The target was an N-acetyltransferase domain-containing protein from Pseudomonadota, and the sequence used may be only one domain of it. Enzymes of this kind typically move an acetyl group from acetyl-CoA onto an amine. Everything below, structures and outcomes alike, was calculated rather than measured, so whether any of these designs truly binds is unknown.

Target sequence: MTIEYTLATTDDLPRVLEIYNQTIACRYITSDLAPVSMADRQEWFDSHLNDDKHPIWVVKTDEKVVGWCSFSVFYGRVAYAQTVEVSIYLDSQYQQKGLGSQVIEFLKSQMSTRGIKTLLAFIFKGNQPSINCFLKNGFEIWGDLPNIADMQTHHESLCILGYHAKS

The site on the target mixed greasy, aromatic and charged surface. Helices supplied L17, Y20, D40, R41, E43, W44 and H48. Strands added W68, S72, V73, E85, F122, F124, L145, I148, A149 and L158, among others, and loops brought in D32, F74, Y75, G76 and R77.

The binder was a minibinder of 84 residues, and its starting sequence served as the first baseline. An edited design replaced the baseline only if its predicted binding was better.

Starting binder: SQAQELSYIMIEAMHQMKHKGSKQQMKILIEAEQKLKDLYNSIVNNGEYKSEEDLEEAKQAYAARMDDVQYNKDKVEKRLKELQ

This is the structural model for those sequences.
């Protein structure tokens, strides 16, 4: 499967949200409990388009957007400027096909040019496939926040996975 | 530890804010502020600590997390004004 990564543009938002909204019904992938609209997320999306250090990329195969990934600010204070939170969202038809590992390696490849030294991934413990994918790709468990999210059907724990740049 | 639990509230709030606009971020910060106050009041008022050292660590963590909340509120409020 040939994969291309491109910086997201304004026209990508509808597809980005379509993929994101697929995850809400699972109740263990995202903290949002109802589908989100373009009006709800336009400001968020625009903030990434204007931030070279914290971009959104779309993940393409055969010229179709099948996923997206991002760097996000962690905490927001200057001491954390070299640390980013990563997010990876894949269309349900493209999950369990080794694409997650390729996206993680892509994100690692984007660290040095942006002065990033640390990646963090915040993953609900019920999302074991995602946790295992990150562990296989050099992330380690650095934290466990038990039962901190009320998913309405249960309380979910948040796992923190971390990766330090090697150079 | 109780200092860690206070820090987890702030970390979870930052995670919730990640894919949200400024209005939603402010709501999340207000909710996190209240969670910090409730947990801290429970620690102090109900005597829910194992030692004076643990209480002091919780006091320092609370002060730091409340400063973090205010710092983030100030940033979000600035963005809200710029979008006006």
């Amino acid at each position: 499967m040939t994969i291309e990564y491109t910086l997201a543009t304004t026209d990508d938002l509808p597809r980005v949200l379509e993929i994101y909204n697929q995850t809400i019904a699972c109740r263990y992938i995202t903290s949002d409990l109802a589908p989100v609209s373009m009006a709800d997320r336009q400001e968020w999306f625009d903030s990434h388009l204007n931030d070279d250090k914290h971009p959104i990329w779309v993940v393409k195969t055969d010229e179709k957007v099948v996923g997206w990934c991002s760097f996000s600010v962690f905490y927001g204070r200057v001491a954390y400027a070299q640390t980013v939170e990563v997010s990876i969202y894949l269309d349900s038809q493209y999950q369990q096909k080794g694409l997650g590992s390729q996206v993680i390696e892509f994100l690692k490849s984007q660290m040095s040019t942006r002065g990033i030294k640390t990646l963090l991934a915040f993953i609900f413990k019920g999302n074991q496939p995602s946790i295992n994918c990150f562990l296989k790709n050099g992330f380690e468990i650095w934290g466990d926040l038990p039962n901190i999210a009320d998913m309405q059907t249960h309380h979910e724990s948040l796992c923190i996975l971390g990766y330090h740049a090697k150079s | 530890s109780q200092a860690q639990e206070l820090s987890y509230i702030m970390i979870e709030a930052m995670h919730q804010m990640k894919h949200k606009g400024s209005k939603q971020q402010m709501k999340i910060l207000i909710e996190a502020e209240q969670k910090l106050k409730d947990l801290y009041n429970s620690i102090v008022n109900n005597g829910e600590y194992k030692s004076e050292e643990d209480l002091e660590e919780a006091k320092q963590a609370y002060a730091a997390r409340m400063d973090d909340v205010q710092y983030n509120k100030d940033k979000v409020e600035k963005r809200l004004k710029e979008l006006q």

In the starting model, helix 1 of the binder lay along the middle of the site. Y8 and I11 touched the target's L145, E12 rested on I148, H15 and K18 reached E85, and H19 sat among W44, W68 and Y89. K20, in the loop that followed, paired with D32. On helix 3, D67 and D68 faced the target's R77, and D68 also met Y75.

The first mutant carried three replacements, H15V, K20I and D68E, and was predicted to be strongly deleterious. In the baseline, H15 hydrogen-bonded to the target's E85 and lay against F122 and L158, K20 formed a salt bridge with D32, and D68 bonded to Y75 and paired with R77. The mutant's model was too uncertain to show what replaced these contacts. Isoleucine cannot pair with D32, which may have contributed, but the three changes were not separated. The baseline stayed.

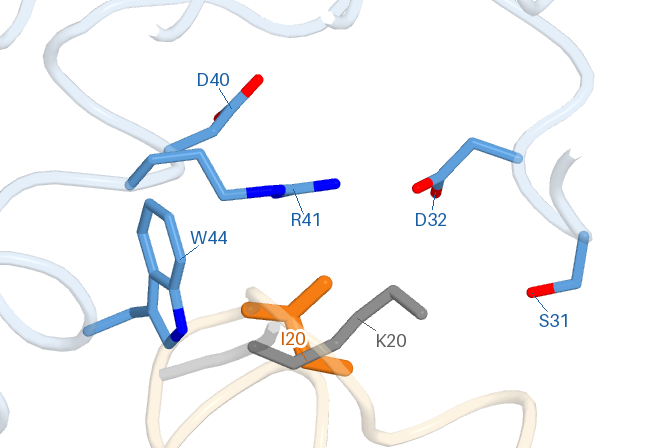
K20I in close-up, with the old side chain gray, the new one orange and the target's S31, D32, D40, R41 and W44 blue. These views use one predicted model apiece and draw its polar contacts as dashes; only those that persist from model to model count as bonds in the text.

H19F, made alone, was predicted to be neutral. H19 had hydrogen-bonded to the target's W44, S87 and Y89 while resting on W44, W68 and Y89. F19 gave up those side-chain hydrogen bonds but kept all three aromatic neighbors, and the binder's backbone still bonded to R41. Aromatic packing probably made up for the lost polar contacts. The baseline was unchanged.

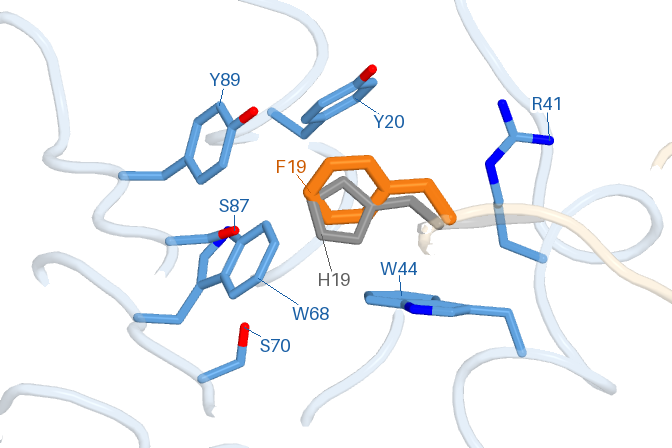
H19F in close-up, with the target's Y20, R41, W44, W68, S70, S87 and Y89.

The next mutant combined E12I, N72L and K75W, and computed binding went down. I12 rested on the target's I148 just as E12 had, and residue 72 stayed at the fringe of Y75 with either side chain. K75 had hydrogen-bonded to the backbone of G76, and W75 held no lasting contact. Elsewhere R65 lost its hydrogen bond to Y75, while Y71 and M14 gained contacts. The loss of K75's polar contact may have mattered, though the trio cannot be untangled. The baseline held.

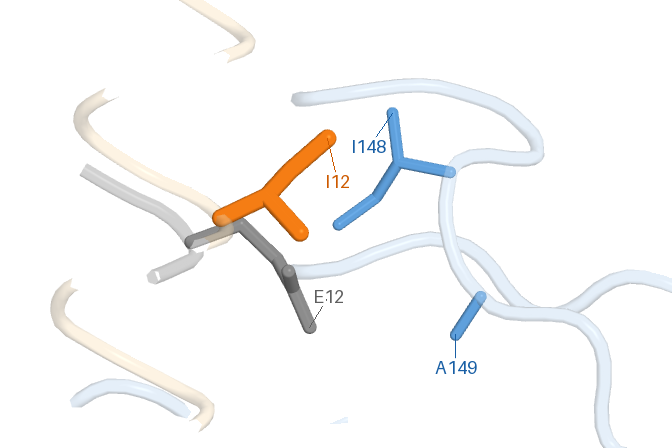
E12I in close-up, with the target's I148 and A149.

K18R left predicted binding about where it was. Both side chains formed a salt bridge with the target's E85, and the backbone bond to W44 persisted. R18 exchanged K18's hydrogen bond to S87 for one to Y89 and lost the contact with S72. Since arginine and lysine are both positively charged, a similar result is unsurprising. K18 remained in the baseline.

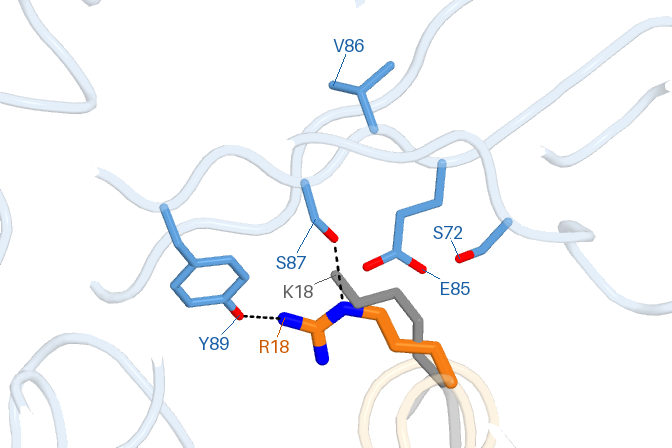
K18R in close-up, with the target's S72, E85, V86, S87 and Y89.

Q24W, D68N and R79Y came together, and the mutant was predicted to be strongly deleterious. Q24 had hydrogen-bonded to the target's R41, D68 had bonded to Y75 and paired with R77, and R79 had hardly met E43. The new model was not dependable enough to compare contacts. Asparagine is uncharged, so it could not have kept the salt bridge with R77. That is a plausible part of the loss, not a proven one, and the baseline stood.

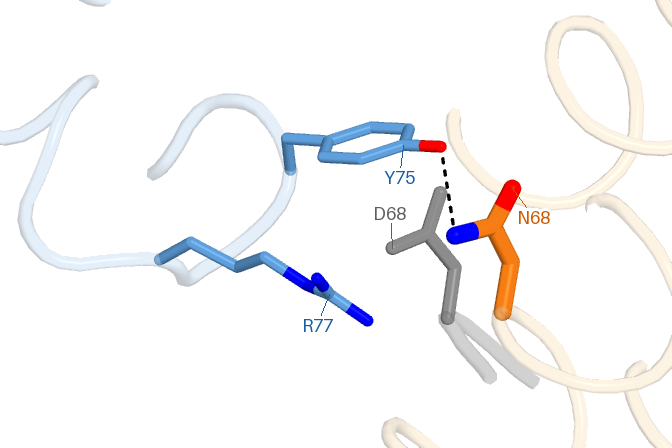
D68N in close-up, with the target's Y75 and R77.

K18L, a single replacement, was expected to make no real difference. This was a harsher test of position 18 than K18R, because leucine carries no charge. L18 still lay against the target's E85, but the salt bridge, the bond to S87 and the backbone bond to W44 were all gone. H15 gained contact with F124, while H19 lost its bond to Y89. The salt bridge therefore seems dispensable in the model. The baseline did not move.

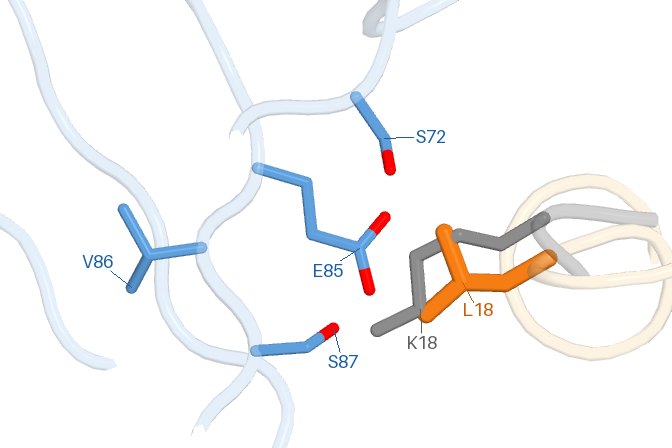
K18L in close-up, with the target's S72, E85, V86 and S87.

E12R, H15F and D68S made up the next mutant, for which computed binding fell sharply. The baseline's E12 touched the target's I148, H15 bonded to E85 and lay against F122 and L158, and D68 engaged Y75 and R77. No trustworthy arrangement emerged for the replacements. Phenylalanine cannot hydrogen-bond to E85 through its side chain, and serine cannot form a salt bridge with R77; either loss might have hurt. The mutant was set aside.

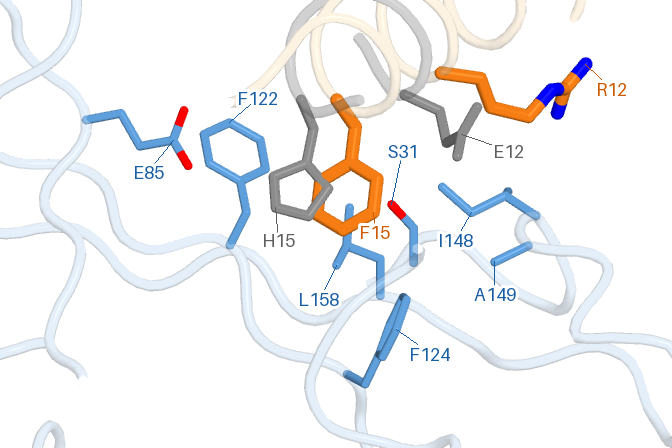
E12R and H15F in close-up, with the target's S31, E85, F122, F124, I148, A149 and L158.

Y8H, H19F and N72H were introduced together, and the combination was predicted to be beneficial. H8 kept Y8's contact with the target's L145. F19 again sat among W44, W68 and Y89, now also touching S87. The clearest new contact was at position 72, where N72 had only skirted Y75: H72 hydrogen-bonded to that residue's backbone and rested on G76. H19F had been neutral alone, so the gain probably needed Y8H, N72H or the combination. All three replacements entered the new baseline.

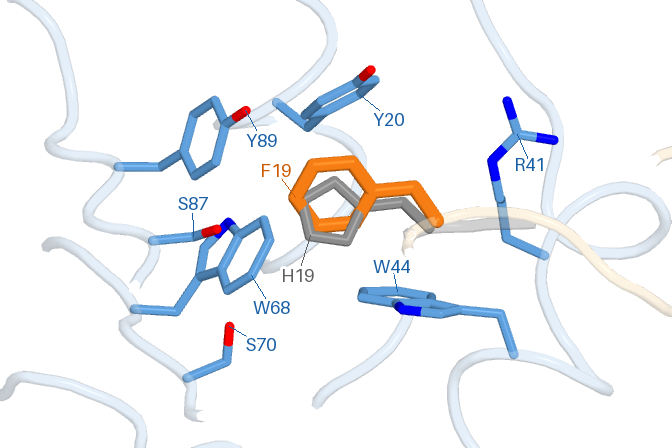
H19F in close-up, in the mutant that also carried Y8H and N72H, with the target's Y20, R41, W44, W68, S70, S87 and Y89.

On that baseline, E12K, F19S and Y71I were tried as a set, with a strongly deleterious prediction. K12 kept contact with the target's I148 and added a hydrogen bond to its backbone, and I71 still lay against R77. S19, however, lost W68, S87 and Y89, keeping only W44 and a new contact with R41. Nearby, I11 lost F122, H15 lost its bond to E85, and K18 lost its backbone bond to W44. Serine is small and polar, a likely poor match for an aromatic pocket, though its share of the loss was not isolated. The baseline remained.

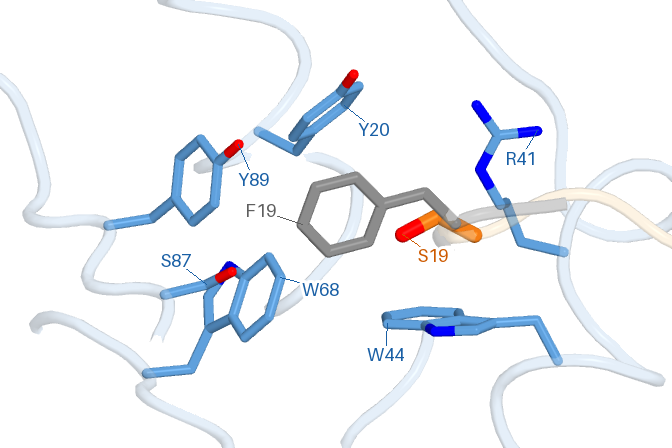
F19S in close-up, with the target's Y20, R41, W44, W68, S87 and Y89.

For the mutant with E12Y, M14F and R65K, computed binding went up. E12 had touched only the target's I148, whereas Y12 reached I148, A149 and L158. M14 had met only Y75, whereas F14 met V73, F74, Y75 and G76. K65 kept R65's hydrogen bond to Y75. The larger aromatic side chains probably covered more of the greasy surface, but the mutant does not show which of them mattered more. The set became the baseline.

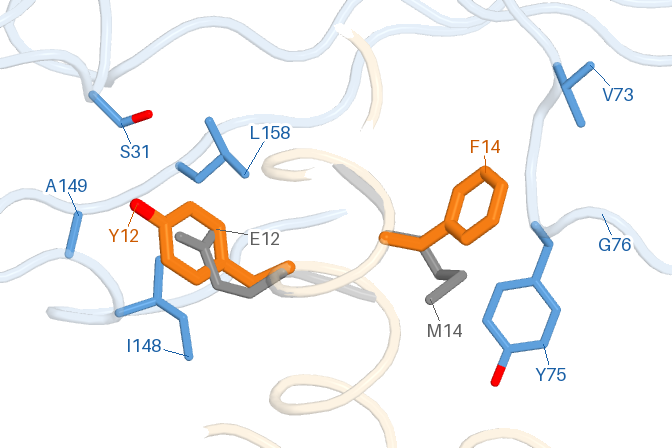
E12Y and M14F in close-up, with the target's S31, V73, Y75, G76, I148, A149 and L158.

H8Y, F14I and F19H followed, and together they were predicted to be deleterious. Two of them restored starting residues. Y8 touched the target's L145 as H8 had. I14 kept Y75 but lost V73, F74 and G76. H19 regained hydrogen bonds to W44 and S87 but lost contact with Y20 and Y89, and K18 lost its backbone bond to W44. The smaller, non-aromatic side chain at position 14 may account for some of the drop. The baseline was retained.

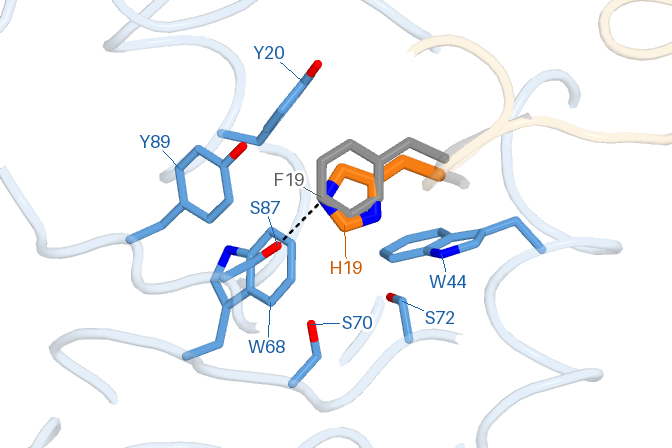
F19H in close-up, with the target's Y20, W44, W68, S70, S72, S87 and Y89.

E5K was predicted to be neutral. Neither E5 nor K5 held a lasting contact with the target, so even a full reversal of charge had little to act on. The baseline kept E5.

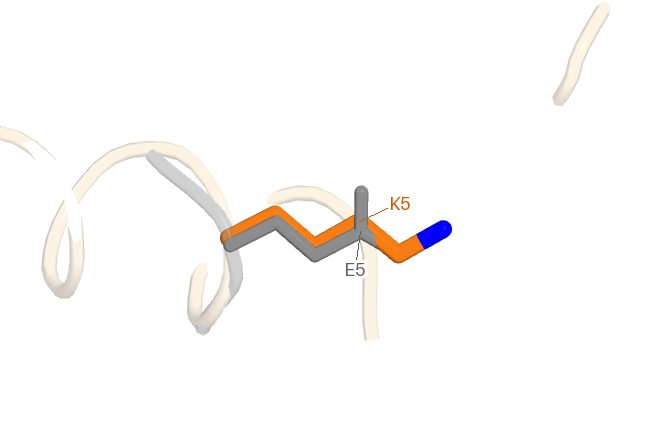
E5K in close-up, where no target residue was close enough to be drawn.

With M10R, F14E and D68G in one mutant, the prediction was deleterious. R10 and E14 both still touched the target's Y75, but E14 lost V73, F74 and G76. G68, with no side chain to bond or pair, was left at the margin of Y75 and R77. K65 also lost its bond to Y75, and K18 its bond to S87. Losing the negative charge opposite R77 probably cost something, but the other two replacements may have as well. The baseline stayed in place.

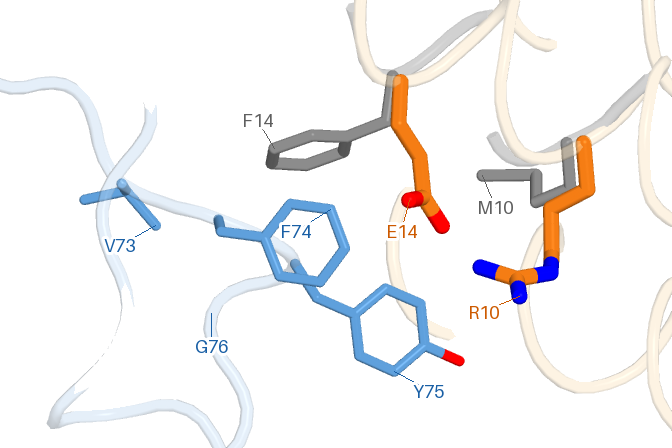
M10R and F14E in close-up, with the target's V73, F74, Y75 and G76.

K20H, D68P and Y71P formed the next mutant, and computed binding dropped steeply. K20 had paired with the target's D32, D68 had engaged Y75 and R77, and Y71 had rested on R77. The model gave no reliable view of the new contacts. Two prolines within helix 3 would be expected to disturb the helix itself, which is a likely reason, though K20H was never tested apart from them. The baseline was untouched.

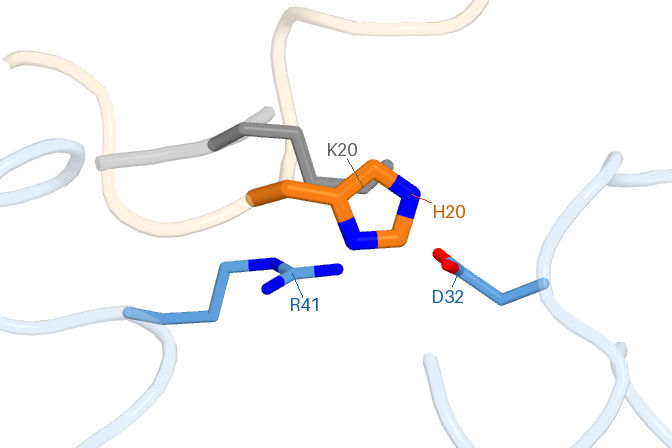
K20H in close-up, with the target's D32 and R41.

Y12W made no appreciable difference to predicted binding. W12 kept the target's I148, A149 and L158 and added F124. Both side chains are large and aromatic, which may be why they performed alike; the extra contact brought no visible benefit. Y12 stayed in the baseline.

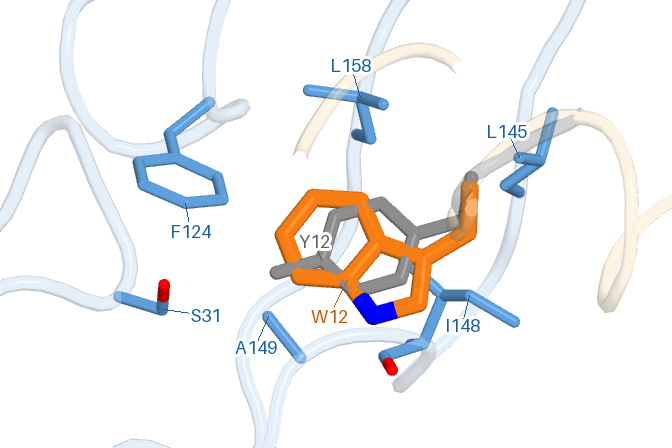
Y12W in close-up, with the target's S31, F124, L145, I148, A149 and L158.

K65R, which restored the starting residue, was predicted to be neutral. Either side chain hydrogen-bonded to the target's Y75, and both are positively charged. This also suggests that R65K added little to the earlier gain it shared with E12Y and M14F. K65 was kept.

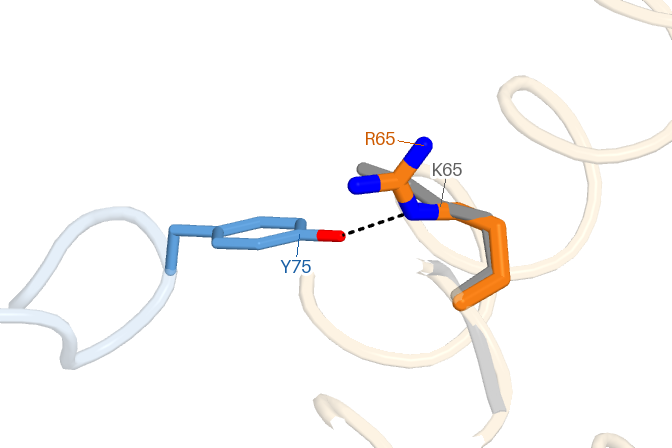
K65R in close-up, with the target's Y75.

M10A, on its own, was predicted to be beneficial. M10 had rested on the target's Y75, and A10 scarcely reached it. I11 now touched Y75 instead, while F14 kept Y75 but lost V73, F74 and G76. The contact list shrank overall, so it does not explain the improvement; a smaller side chain may simply have relieved crowding around Y75. A10 was carried into the baseline.

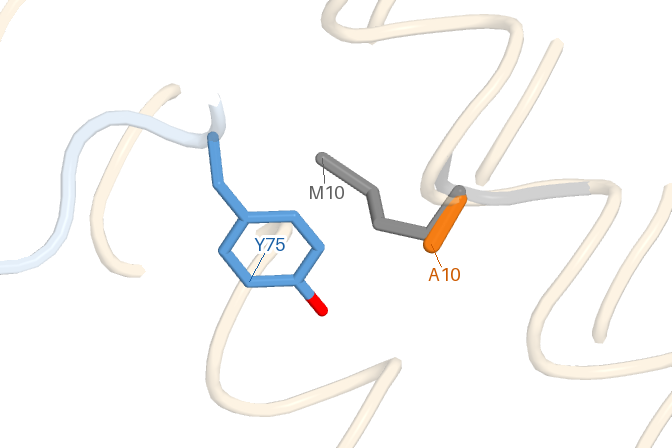
M10A in close-up, with the target's Y75.

F19L was expected to be neutral. L19 kept the target's Y20 and W44 and the backbone bond to R41, but its side chain lost R41 and W68. Leucine is greasy like phenylalanine, which may have been enough here. The baseline kept F19.

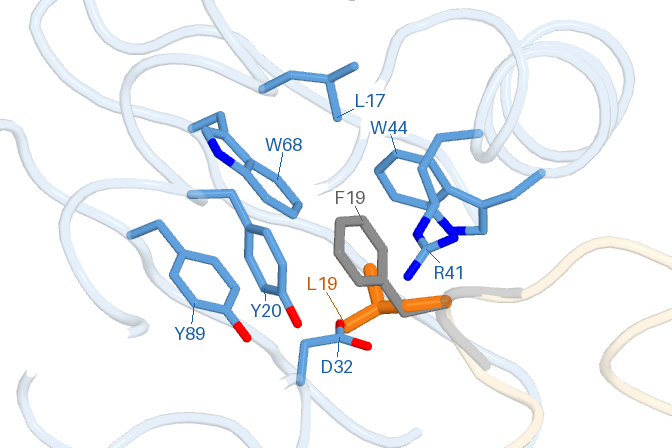
F19L in close-up, with the target's L17, Y20, D32, R41, W44, W68 and Y89.

The best design overall was therefore the baseline that M10A had produced. It differed from the starting binder by Y8H, M10A, E12Y, M14F, H19F, R65K and N72H, and its predicted binding was far better than the start's.

Best binder: SQAQELSHIAIYAFHQMKFKGSKQQMKILIEAEQKLKDLYNSIVNNGEYKSEEDLEEAKQAYAAKMDDVQYHKDKVEKRLKELQ

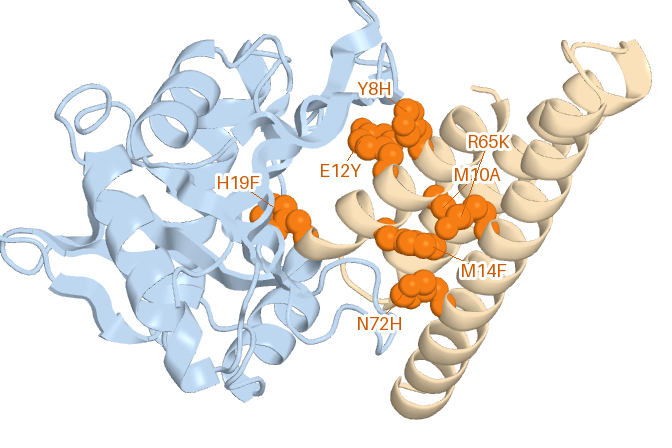
The whole complex of the best design, with the target pale blue, the binder pale orange and the side chains that differ from the start shown as orange spheres.

For this target, the predictions favor a first helix that is mostly greasy and aromatic where it meets the site. Position 12 suited a large aromatic against I148, A149 and L158: tyrosine arrived with a gain and tryptophan matched it, while isoleucine, lysine and arginine appeared only in losing sets. Position 14 favored phenylalanine near Y75, with isoleucine and glutamate both in losing sets. Position 19, near Y20 and W44, accepted histidine, phenylalanine or leucine, but serine came with a large loss. Position 10 favored a small side chain, the clearest single lesson, since M10A was tested alone.

Polar contacts mattered more selectively. On helix 3, D68 faced Y75 and R77, and every mutant that altered it lost ground, whether the new residue was glutamate, asparagine, serine, glycine or proline. It was never changed alone, so keeping aspartate is a strong hint rather than a proof. The same caution applies to H15 beside E85 and to K20 beside D32, whose replacements appeared only in sharply losing sets. H72, bonded to the backbone of Y75, arrived with a gain that was likewise shared. Position 65 worked equally well with lysine or arginine. Position 18 tolerated lysine, arginine or leucine, so a charge facing E85 appears optional.

The predictions advise against small polar residues in the aromatic pocket, prolines within helix 3, and the loss of the negative charge opposite R77. They also caution against counting contacts: W12 gained one without benefit, and A10 improved the prediction while contacts were lost.